# Designing a minibinder, mutation by mutation

The target is a bacterial NADPH-dependent FMN reductase-like domain-containing protein.

Target sequence: MNIALVYYSFSGNTHSAVIFFRQALEEKTHQIQTVRLKLSREESSFFKQCRDAFLKKEAELSGCEYSLKQYDFIIFATPVWAFTITPALRSYLSKADGLKNKKVGFILTFGSGAGANKTKKELERILKDKGATVEFSLGLKGNKIKDKEYLRNEFSSLTKSYGL

Starting binder: GETPYEKFKRIFRRIEAEELEKIRSLPEDEYERVLKLSKEYLEDLFELMEQDDSEDITEEEIRDFLRKLLKKHFEIKIEEFNQ

Predicted starting complex, target first:
């Protein structure tokens, strides 16, 4: 399949998980395009971003492709901040095109897991409101992302279940 | 001087104490579970804030946000705990 991995990462945890998952999908002969979302101001404060996430604000993104029509499957990934998705992902989803009748999944990264379930339900609703079919969601503990066995175990069921 | 991270931690500890006092009426075991989960969340937040070098954030902005954030966090945990 042609798969897009669209994600935001601040500390590098989400990025590391996405790169591991990309490699696993490429071993299954999928064609993978990664889209790492970047804010127009790379020095953006974590505090300000976290506050903006809490207020459900959008963030200005620097140059990225919003058309998703060419992909068979879209996987989104974001850290969970202040019980919700990042402003970067919220902004991307507000402008994204080609999600109607699209199969999608998403990955949430978090520490304690506080607000992860509420974030999962929110992101499912956003994606379903755009006409997407949410096939899976995966939660990952940020302090375990350096453990490759942990990542392998968490991703193995997805590759079996969804033809990934 | 005090780094943005040190300022954030100082203000957070004060706000956390204030917000925990508001839920002190919970049964002891429920309060202890909320306290444990709050500590774990705090450690995650501090790890990420350590990378923040913004100097233009006022103490009042930090205080206002942290009060709202902790109040919401406790509400979520109390709801989950009562299921």
């Amino acid at each position: 399949m042609n798969i897009a991995l669209v994600y935001y990462s601040f500390s590098g945890n989400t990025h590391s998980a996405v790169i591991f998952f990309r490699q696993a999908l490429e071993e299954k002969t999928h064609q993978i395009q990664t889209v790492r979302l970047k804010l127009s101001r790379e020095e953006s404060s974590f505090f300000k971003q976290c506050r903006d996430a809490f207020l459900k604000k959008e963030a200005e993104l620097s140059g990225c492709e919003y058309s998703l029509k060419q992909y068979d499957f879209i996987i989104f990934a974001t850290p969970v901040w202040a019980f919700t998705i990042t402003p970067a992902l919220r902004s991307y989803l507000s402008k994204a095109d080609g999600l109607k009748n699209k199969k999608v999944g998403f990955i949430l990264t978090f520490g304690s897991g506080a607000g992860a379930n509420k974030t999962k339900k929110e992101l499912e609703r956003i994606l379903k409101d755009k006409g997407a079919t949410v096939e899976f969601s995966l939660g990952l503990k940020g302090n375990k992302i350096k453990d490759k066995e942990y990542l392998r175990n968490e991703f193995s069921s997805l590759t079996k279940s969804y033809g990934l | 001087g005090e780094t943005p991270y040190e300022k954030f931690k100082r203000i957070f500890r004060r706000i956390e104490a204030e917000e925990l006092e508001k839920i002190r009426s919970l049964p002891e075991d429920e309060y202890e579970r909320v306290l444990k989960l709050s500590k774990e969340y705090l450690e995650d937040l501090f790890e990420l804030m350590e990378q923040d070098d913004s100097e233009d954030i006022t103490e009042e902005e930090i205080r206002d946000f942290l009060r709202k954030l902790l109040k919401k966090h406790f509400e979520i945990k109390i709801e989950e705990f009562n299921q």

Every structure and outcome here is a computed prediction, not a laboratory measurement.

## Mutant 1

In the binder's second helix, Glu30 makes no steady target contact and Gln51 grazes target Phe10 and Ser11. Do Glu30Leu and Gln51Asp bring stronger binding than the starting design, our first incumbent?

Prediction: No, binding is about the same. Neither new residue engages the target, which suggests Gln51's light touch adds little. Both mutations are dropped.

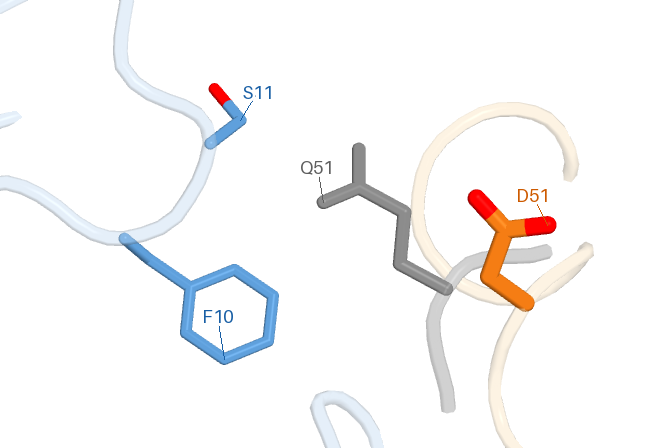
Gln51Asp near target Phe10 and Ser11, with the old side chain gray, the new one orange and target residues blue. Only one of the repeated predictions is pictured each time, with dashes for its possible hydrogen bonds; the text goes by what most predictions agree on, which may be fewer bonds.

## Mutant 2

Binder Leu48 rests against target Phe46, Leu69 against target Phe54, Ala82 and Phe83, and Ile76 against target Phe83 and Lys118. Claim: with Leu48Met, Leu69Lys and Ile76Glu, binding roughly equals the incumbent's. True or false?

Prediction: False; the mutant binds far worse and is discarded. No reliable binding pose emerges. Placing charges against phenylalanines is probably costly, since charged groups must shed water to pack there.

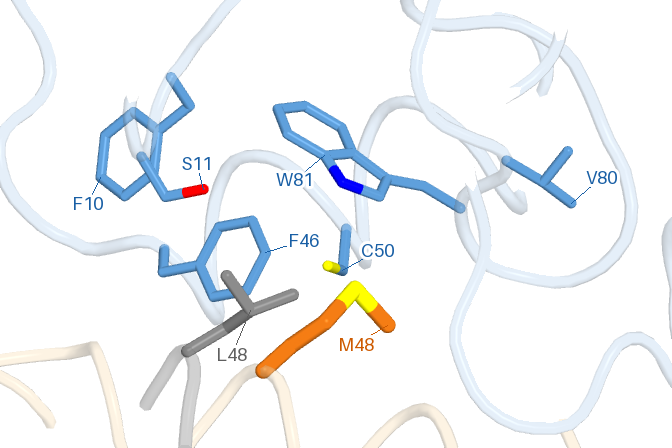
Leu48Met with target Phe10, Ser11, Phe46, Cys50, Val80 and Trp81.

## Mutant 3

Binder Ile57, in a loop, contacts target Phe47 and Lys48. In the third helix, Ile62 also meets Phe47, and Ile76 meets target Phe83 and Lys118. What do Ile57Val, Ile62Val and Ile76Arg do to binding?

Prediction: They weaken it greatly, leaving the binder's placement uncertain. Shorter valines may cover Phe47 poorly, and arginine may repel Lys118. The incumbent stays.

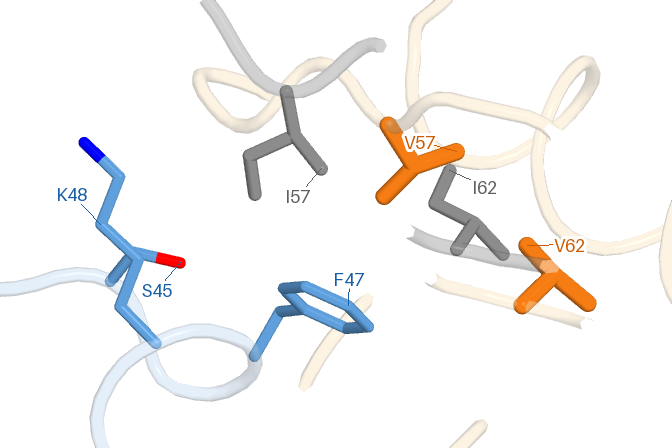
Ile57Val and Ile62Val, laid onto the incumbent's pose, with target Ser45, Phe47 and Lys48.

## Mutant 4

Binder Leu48 touches target Phe46, Leu69 touches target Phe54, Ala82 and Phe83, and Lys77 touches target Ala114. Do Leu48Gly, Leu69Ile and Lys77Leu bring stronger binding?

Prediction: Yes, and this becomes the incumbent. Gly48 only brushes Phe46, Ile69 loses Phe54, and Leu77 has no steady partner. Binder Phe8 also leaves target Phe47. These losses do not explain the gain.

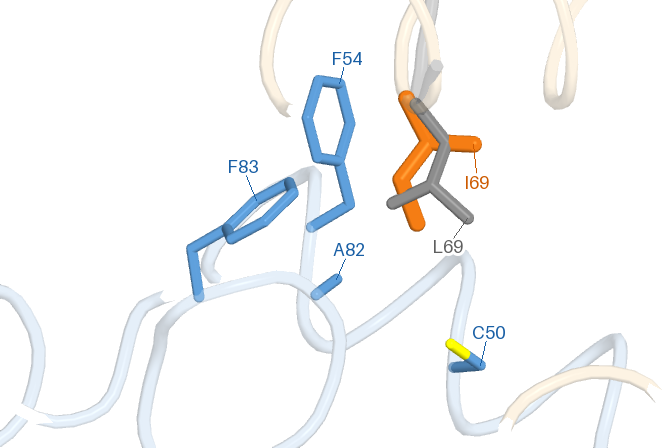
Leu69Ile with target Cys50, Phe54, Ala82 and Phe83.

## Mutant 5

The binder's loop residue Asp52 hydrogen-bonds to target Ser45 and the backbone of Phe46 and Phe47. Binder His73 lies against target Phe83. Claim: Asp52Phe with His73Phe leaves binding about equal. True or false?

Prediction: False; binding is much weaker, with no convincing pose. Phenylalanine's side chain cannot make aspartate's hydrogen bonds, a plausible cause, although His73Phe may contribute. Neither is kept.

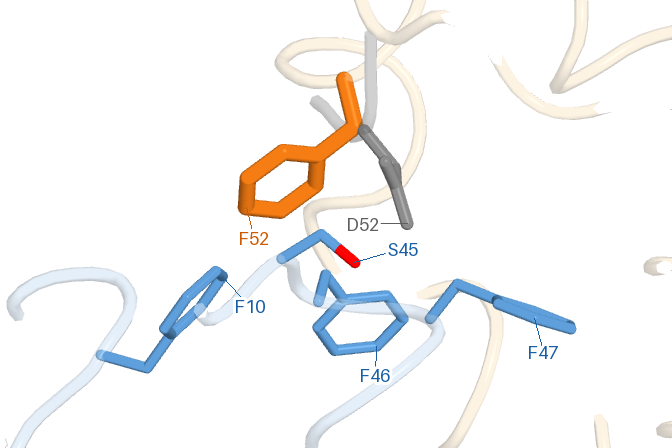
Asp52Phe with target Phe10, Ser45, Phe46 and Phe47.

## Mutant 6

Ser54 in the binder's loop hydrogen-bonds to target Ser45, while binder Lys72 lies across target Phe54 and Phe83. What do Ser54Phe and Lys72Glu do to binding?

Prediction: They weaken it sharply and are rejected. The complex has no dependable arrangement. The loop may miss serine's hydroxyl, and glutamate may cover the rings less well than lysine's longer hydrocarbon stem.

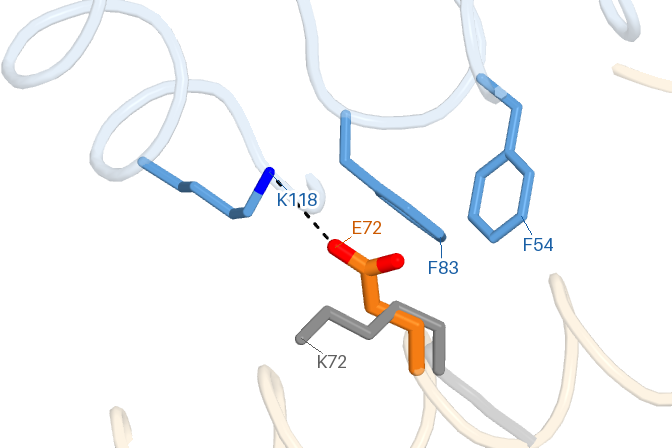
Lys72Glu with target Phe54, Phe83 and Lys118.

## Mutant 7

Arg14, in the binder's first helix, has no steady target partner; binder Ile69 touches target Ala82 and Phe83. Do Arg14Glu and Ile69Leu improve on the incumbent?

Prediction: Yes, binding strengthens, and both carry forward. The restored Leu69 regains target Phe54. Leucine branches farther from the backbone than isoleucine and may fit better here, though Arg14Glu could share the credit.

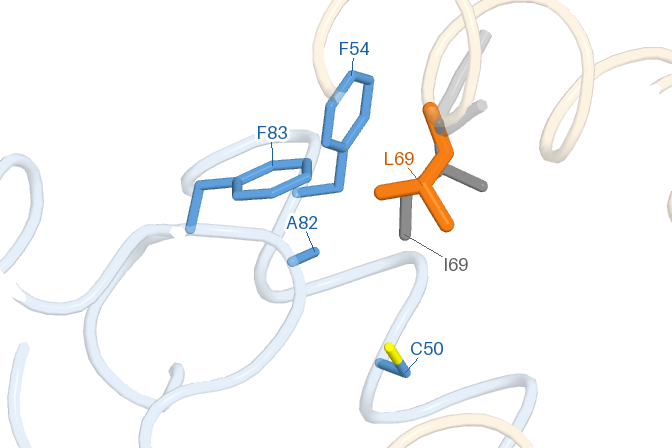
Ile69Leu with target Cys50, Phe54, Ala82 and Phe83.

## Mutant 8

Binder Asp52 hydrogen-bonds to target Ser45, Phe46 and Phe47, Ile57 contacts target Phe47, and Leu69 contacts target Phe54, Ala82 and Phe83. Claim: Asp52Met, Ile57Tyr and Leu69Met together match the incumbent. True or false?

Prediction: False; the mutant binds far worse and cannot be placed reliably. Losing aspartate's hydrogen bonds is again a suspect, as is crowding by tyrosine. The incumbent stands.

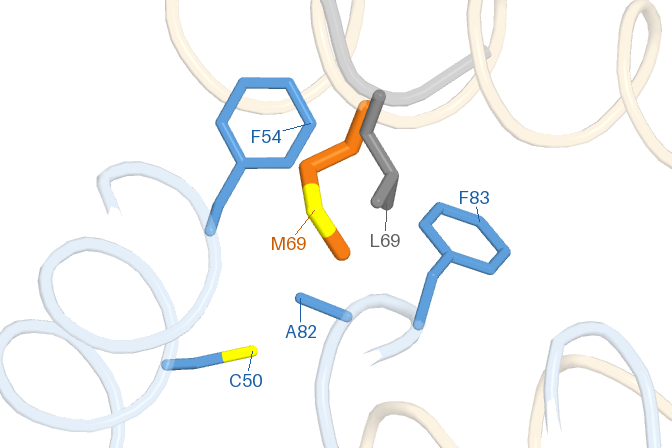
Leu69Met with target Cys50, Phe54, Ala82 and Phe83.

## Mutant 9

Pro4 in the binder's first helix, and Arg33, Leu42 and Gln51 in its second, currently lack steady target contacts. What do Pro4Leu, Arg33Tyr, Leu42Tyr and Gln51Arg do to binding?

Prediction: They strengthen it, and all are kept. Arg51 skims target Ser11, binder Phe8 returns to target Phe47, and binder Ser54 regains a hydrogen bond to target Ser45. The benefit may be indirect, through how the binder sits, and no single mutation can claim it.

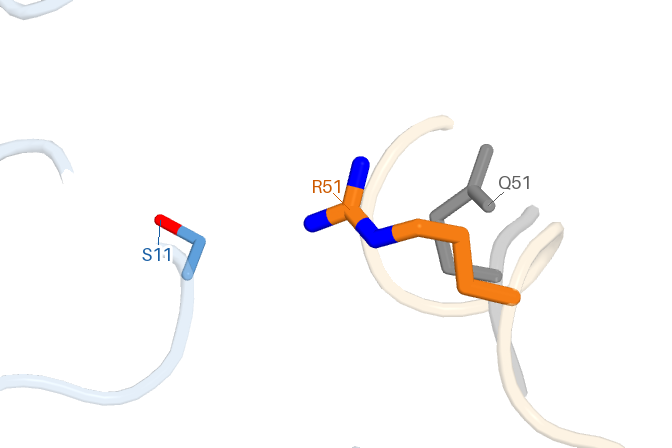
Gln51Arg with target Ser11.

## Mutant 10

Binder Phe8 leans on target Phe47, and Tyr41, in the second helix, on target Phe83 and Ala114. Binder Leu77 has no steady contact. Do Phe8Asn, Tyr41Met and Leu77Gln bring stronger binding?

Prediction: No, binding weakens greatly, so the incumbent stays. Asn8 still meets Phe47, but Met41 merely grazes target Ser112, and Gln77 grazes Ala114. The binder's loop rearranges its hydrogen bonds, and its Leu69 loses target Phe54. Removing two aromatic rings probably loosens packing against the target's phenylalanines.

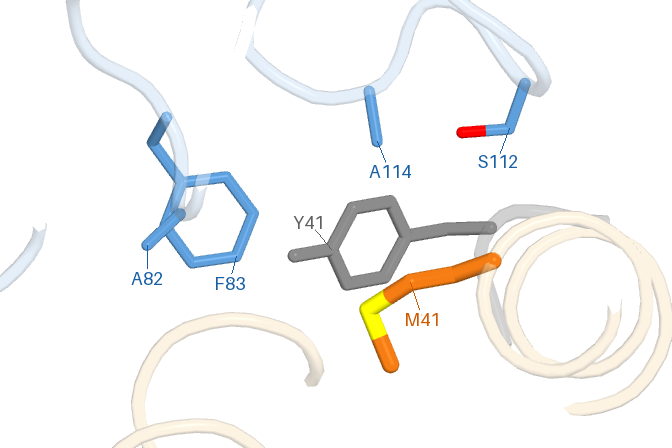
Tyr41Met with target Ala82, Phe83, Ser112 and Ala114.

## Mutant 11

Glu16, in the binder's first helix, makes no lasting target contact. Claim: the Glu16Asp mutant and the incumbent bind about equally. True or false?

Prediction: False; the mutant binds better and takes over. Asp16 makes no steady contact either. Elsewhere, binder Lys72 no longer sits close to target Lys118, which may ease repulsion, but the contacts do not show how the mutation would cause that.

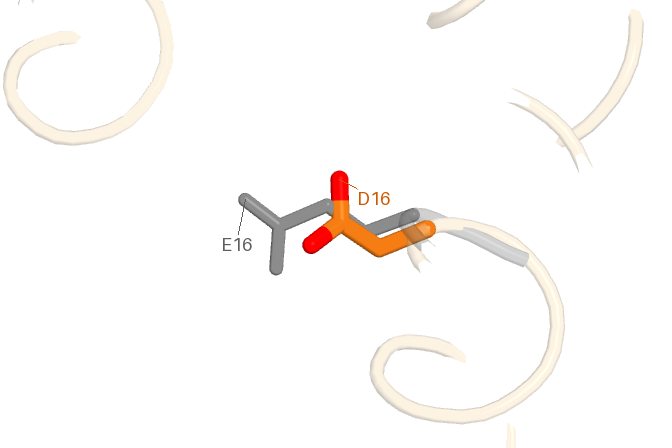
Glu16Asp, with no target residue close enough to draw.

## Mutant 12

Glu30 and Leu37 sit in the binder's second helix without steady target partners. What do Glu30Leu and Leu37Lys do to binding?

Prediction: Nothing notable; binding holds steady. The replacements also stay off the interface, which probably explains the result. Neither is kept.

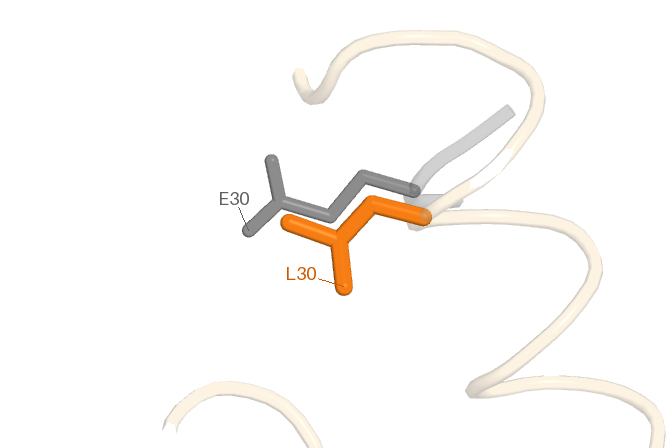
Glu30Leu, with no target residue near enough to show.

## Mutant 13

In the same helix, binder Glu40 brushes target Ser112, while Glu28 and the binder's own Phe46 make no steady contact. Do Glu28Lys, Glu40Gln and Phe46Leu bring stronger binding?

Prediction: Yes, and all three join the incumbent. Gln40 still only brushes Ser112, and the other two remain unengaged. The binder becomes less negative, but its contacts offer no clear explanation.

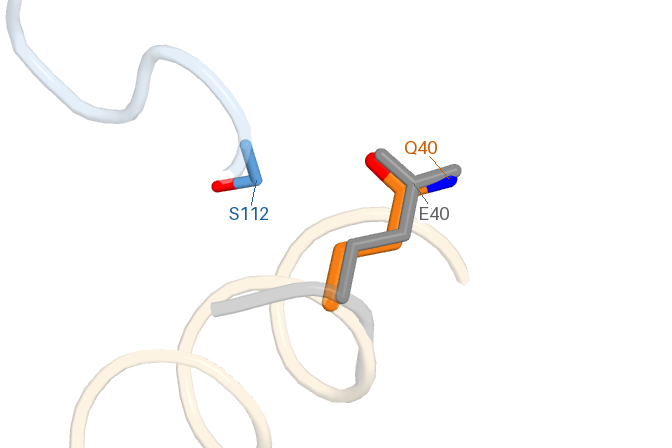
Glu40Gln with target Ser112.

## Mutant 14

Binder Gln40 lightly touches target Ser112, and Asp52 hydrogen-bonds to target Ser45 and the backbone of Phe46 and Phe47. Claim: Gln40Lys with Asp52Ser leaves binding about equal. True or false?

Prediction: False; binding is far weaker, and both are dropped. Lys40 settles against Ser112. Ser52 bonds to the backbone of target Ser44, Ser45 and Phe46 but misses Phe47, and binder Ser54 loses its bond to Ser45. Aspartate's negative charge may suit the exposed backbone NH groups at the start of this target helix better than neutral serine does, though Gln40Lys could also matter.

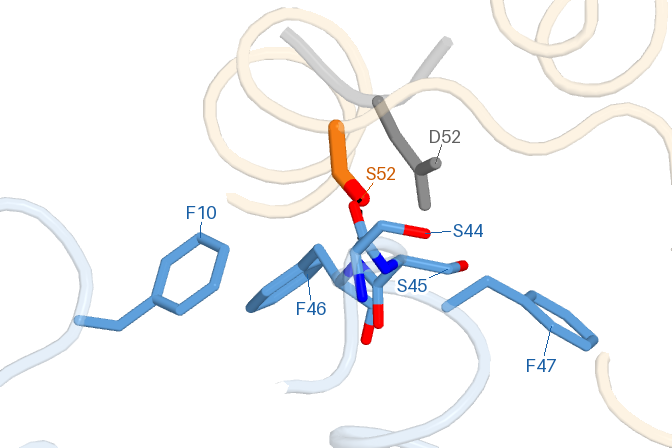
Asp52Ser with target Phe10, Ser44, Ser45, Phe46 and Phe47.

## Mutant 15

Binder Ile57 contacts target Phe47 and Lys48, while Phe65, in the third helix, spans target Phe47, Cys50, Arg51 and Phe54. What do Ile57Asp and Phe65Leu do to binding?

Prediction: They weaken it severely, and no trustworthy pose remains. A charge beside Phe47 and a smaller side chain at binder position 65 probably disrupt the hydrophobic packing. The incumbent stays.

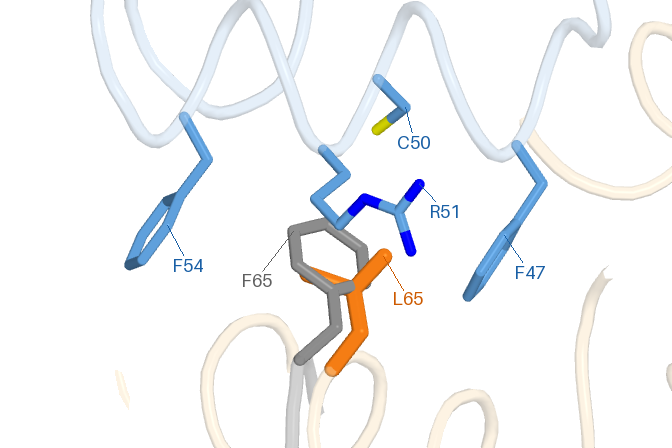
Phe65Leu with target Phe47, Cys50, Arg51 and Phe54.

## What this target wants

Mutant 13 is the overall best, predicted to bind far better than the start. It carries Pro4Leu, Arg14Glu, Glu16Asp, Glu28Lys, Arg33Tyr, Glu40Gln, Leu42Tyr, Phe46Leu, Leu48Gly, Gln51Arg and Lys77Leu.

Final binder: GETLYEKFKRIFREIDAEELEKIRSLPKDEYEYVLKLSKQYYEDLLEGMERDDSEDITEEEIRDFLRKLLKKHFEILIEEFNQ

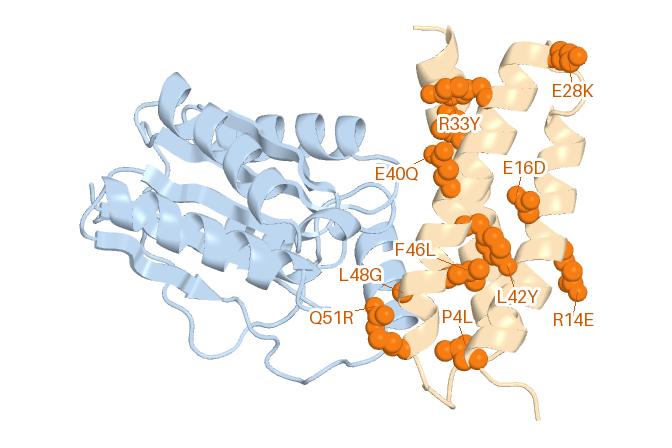
The final complex, with the target pale blue, the binder pale orange and side chains that differ from the start as orange spheres.

The predictions favor hydrophobic cover for the target's phenylalanines. Binder Phe8, Met49, Ile57, Ile62 and Phe65 surround target Phe47. Binder Leu69 and Lys72 bridge target Phe54 and Phe83, with binder Tyr41, His73 and Ile76 also covering Phe83.

They also favor well-placed polar groups, especially binder Asp52, supported by Ser54, at target Ser45 and the adjoining backbone. Binder Asp44 hydrogen-bonds to target Ser112, and binder Asp56 and Glu61 form salt bridges with target Lys48 and Arg51, though these three positions go untested.

The predictions disfavor replacing binder Asp52, charging its positions 57, 69 or 76, and removing its aromatic rings at 8, 41 and 65, with the caution that each lesson comes from combined mutations. Predicted gains come mostly from changes at or beyond the interface's edge that leave this core in place.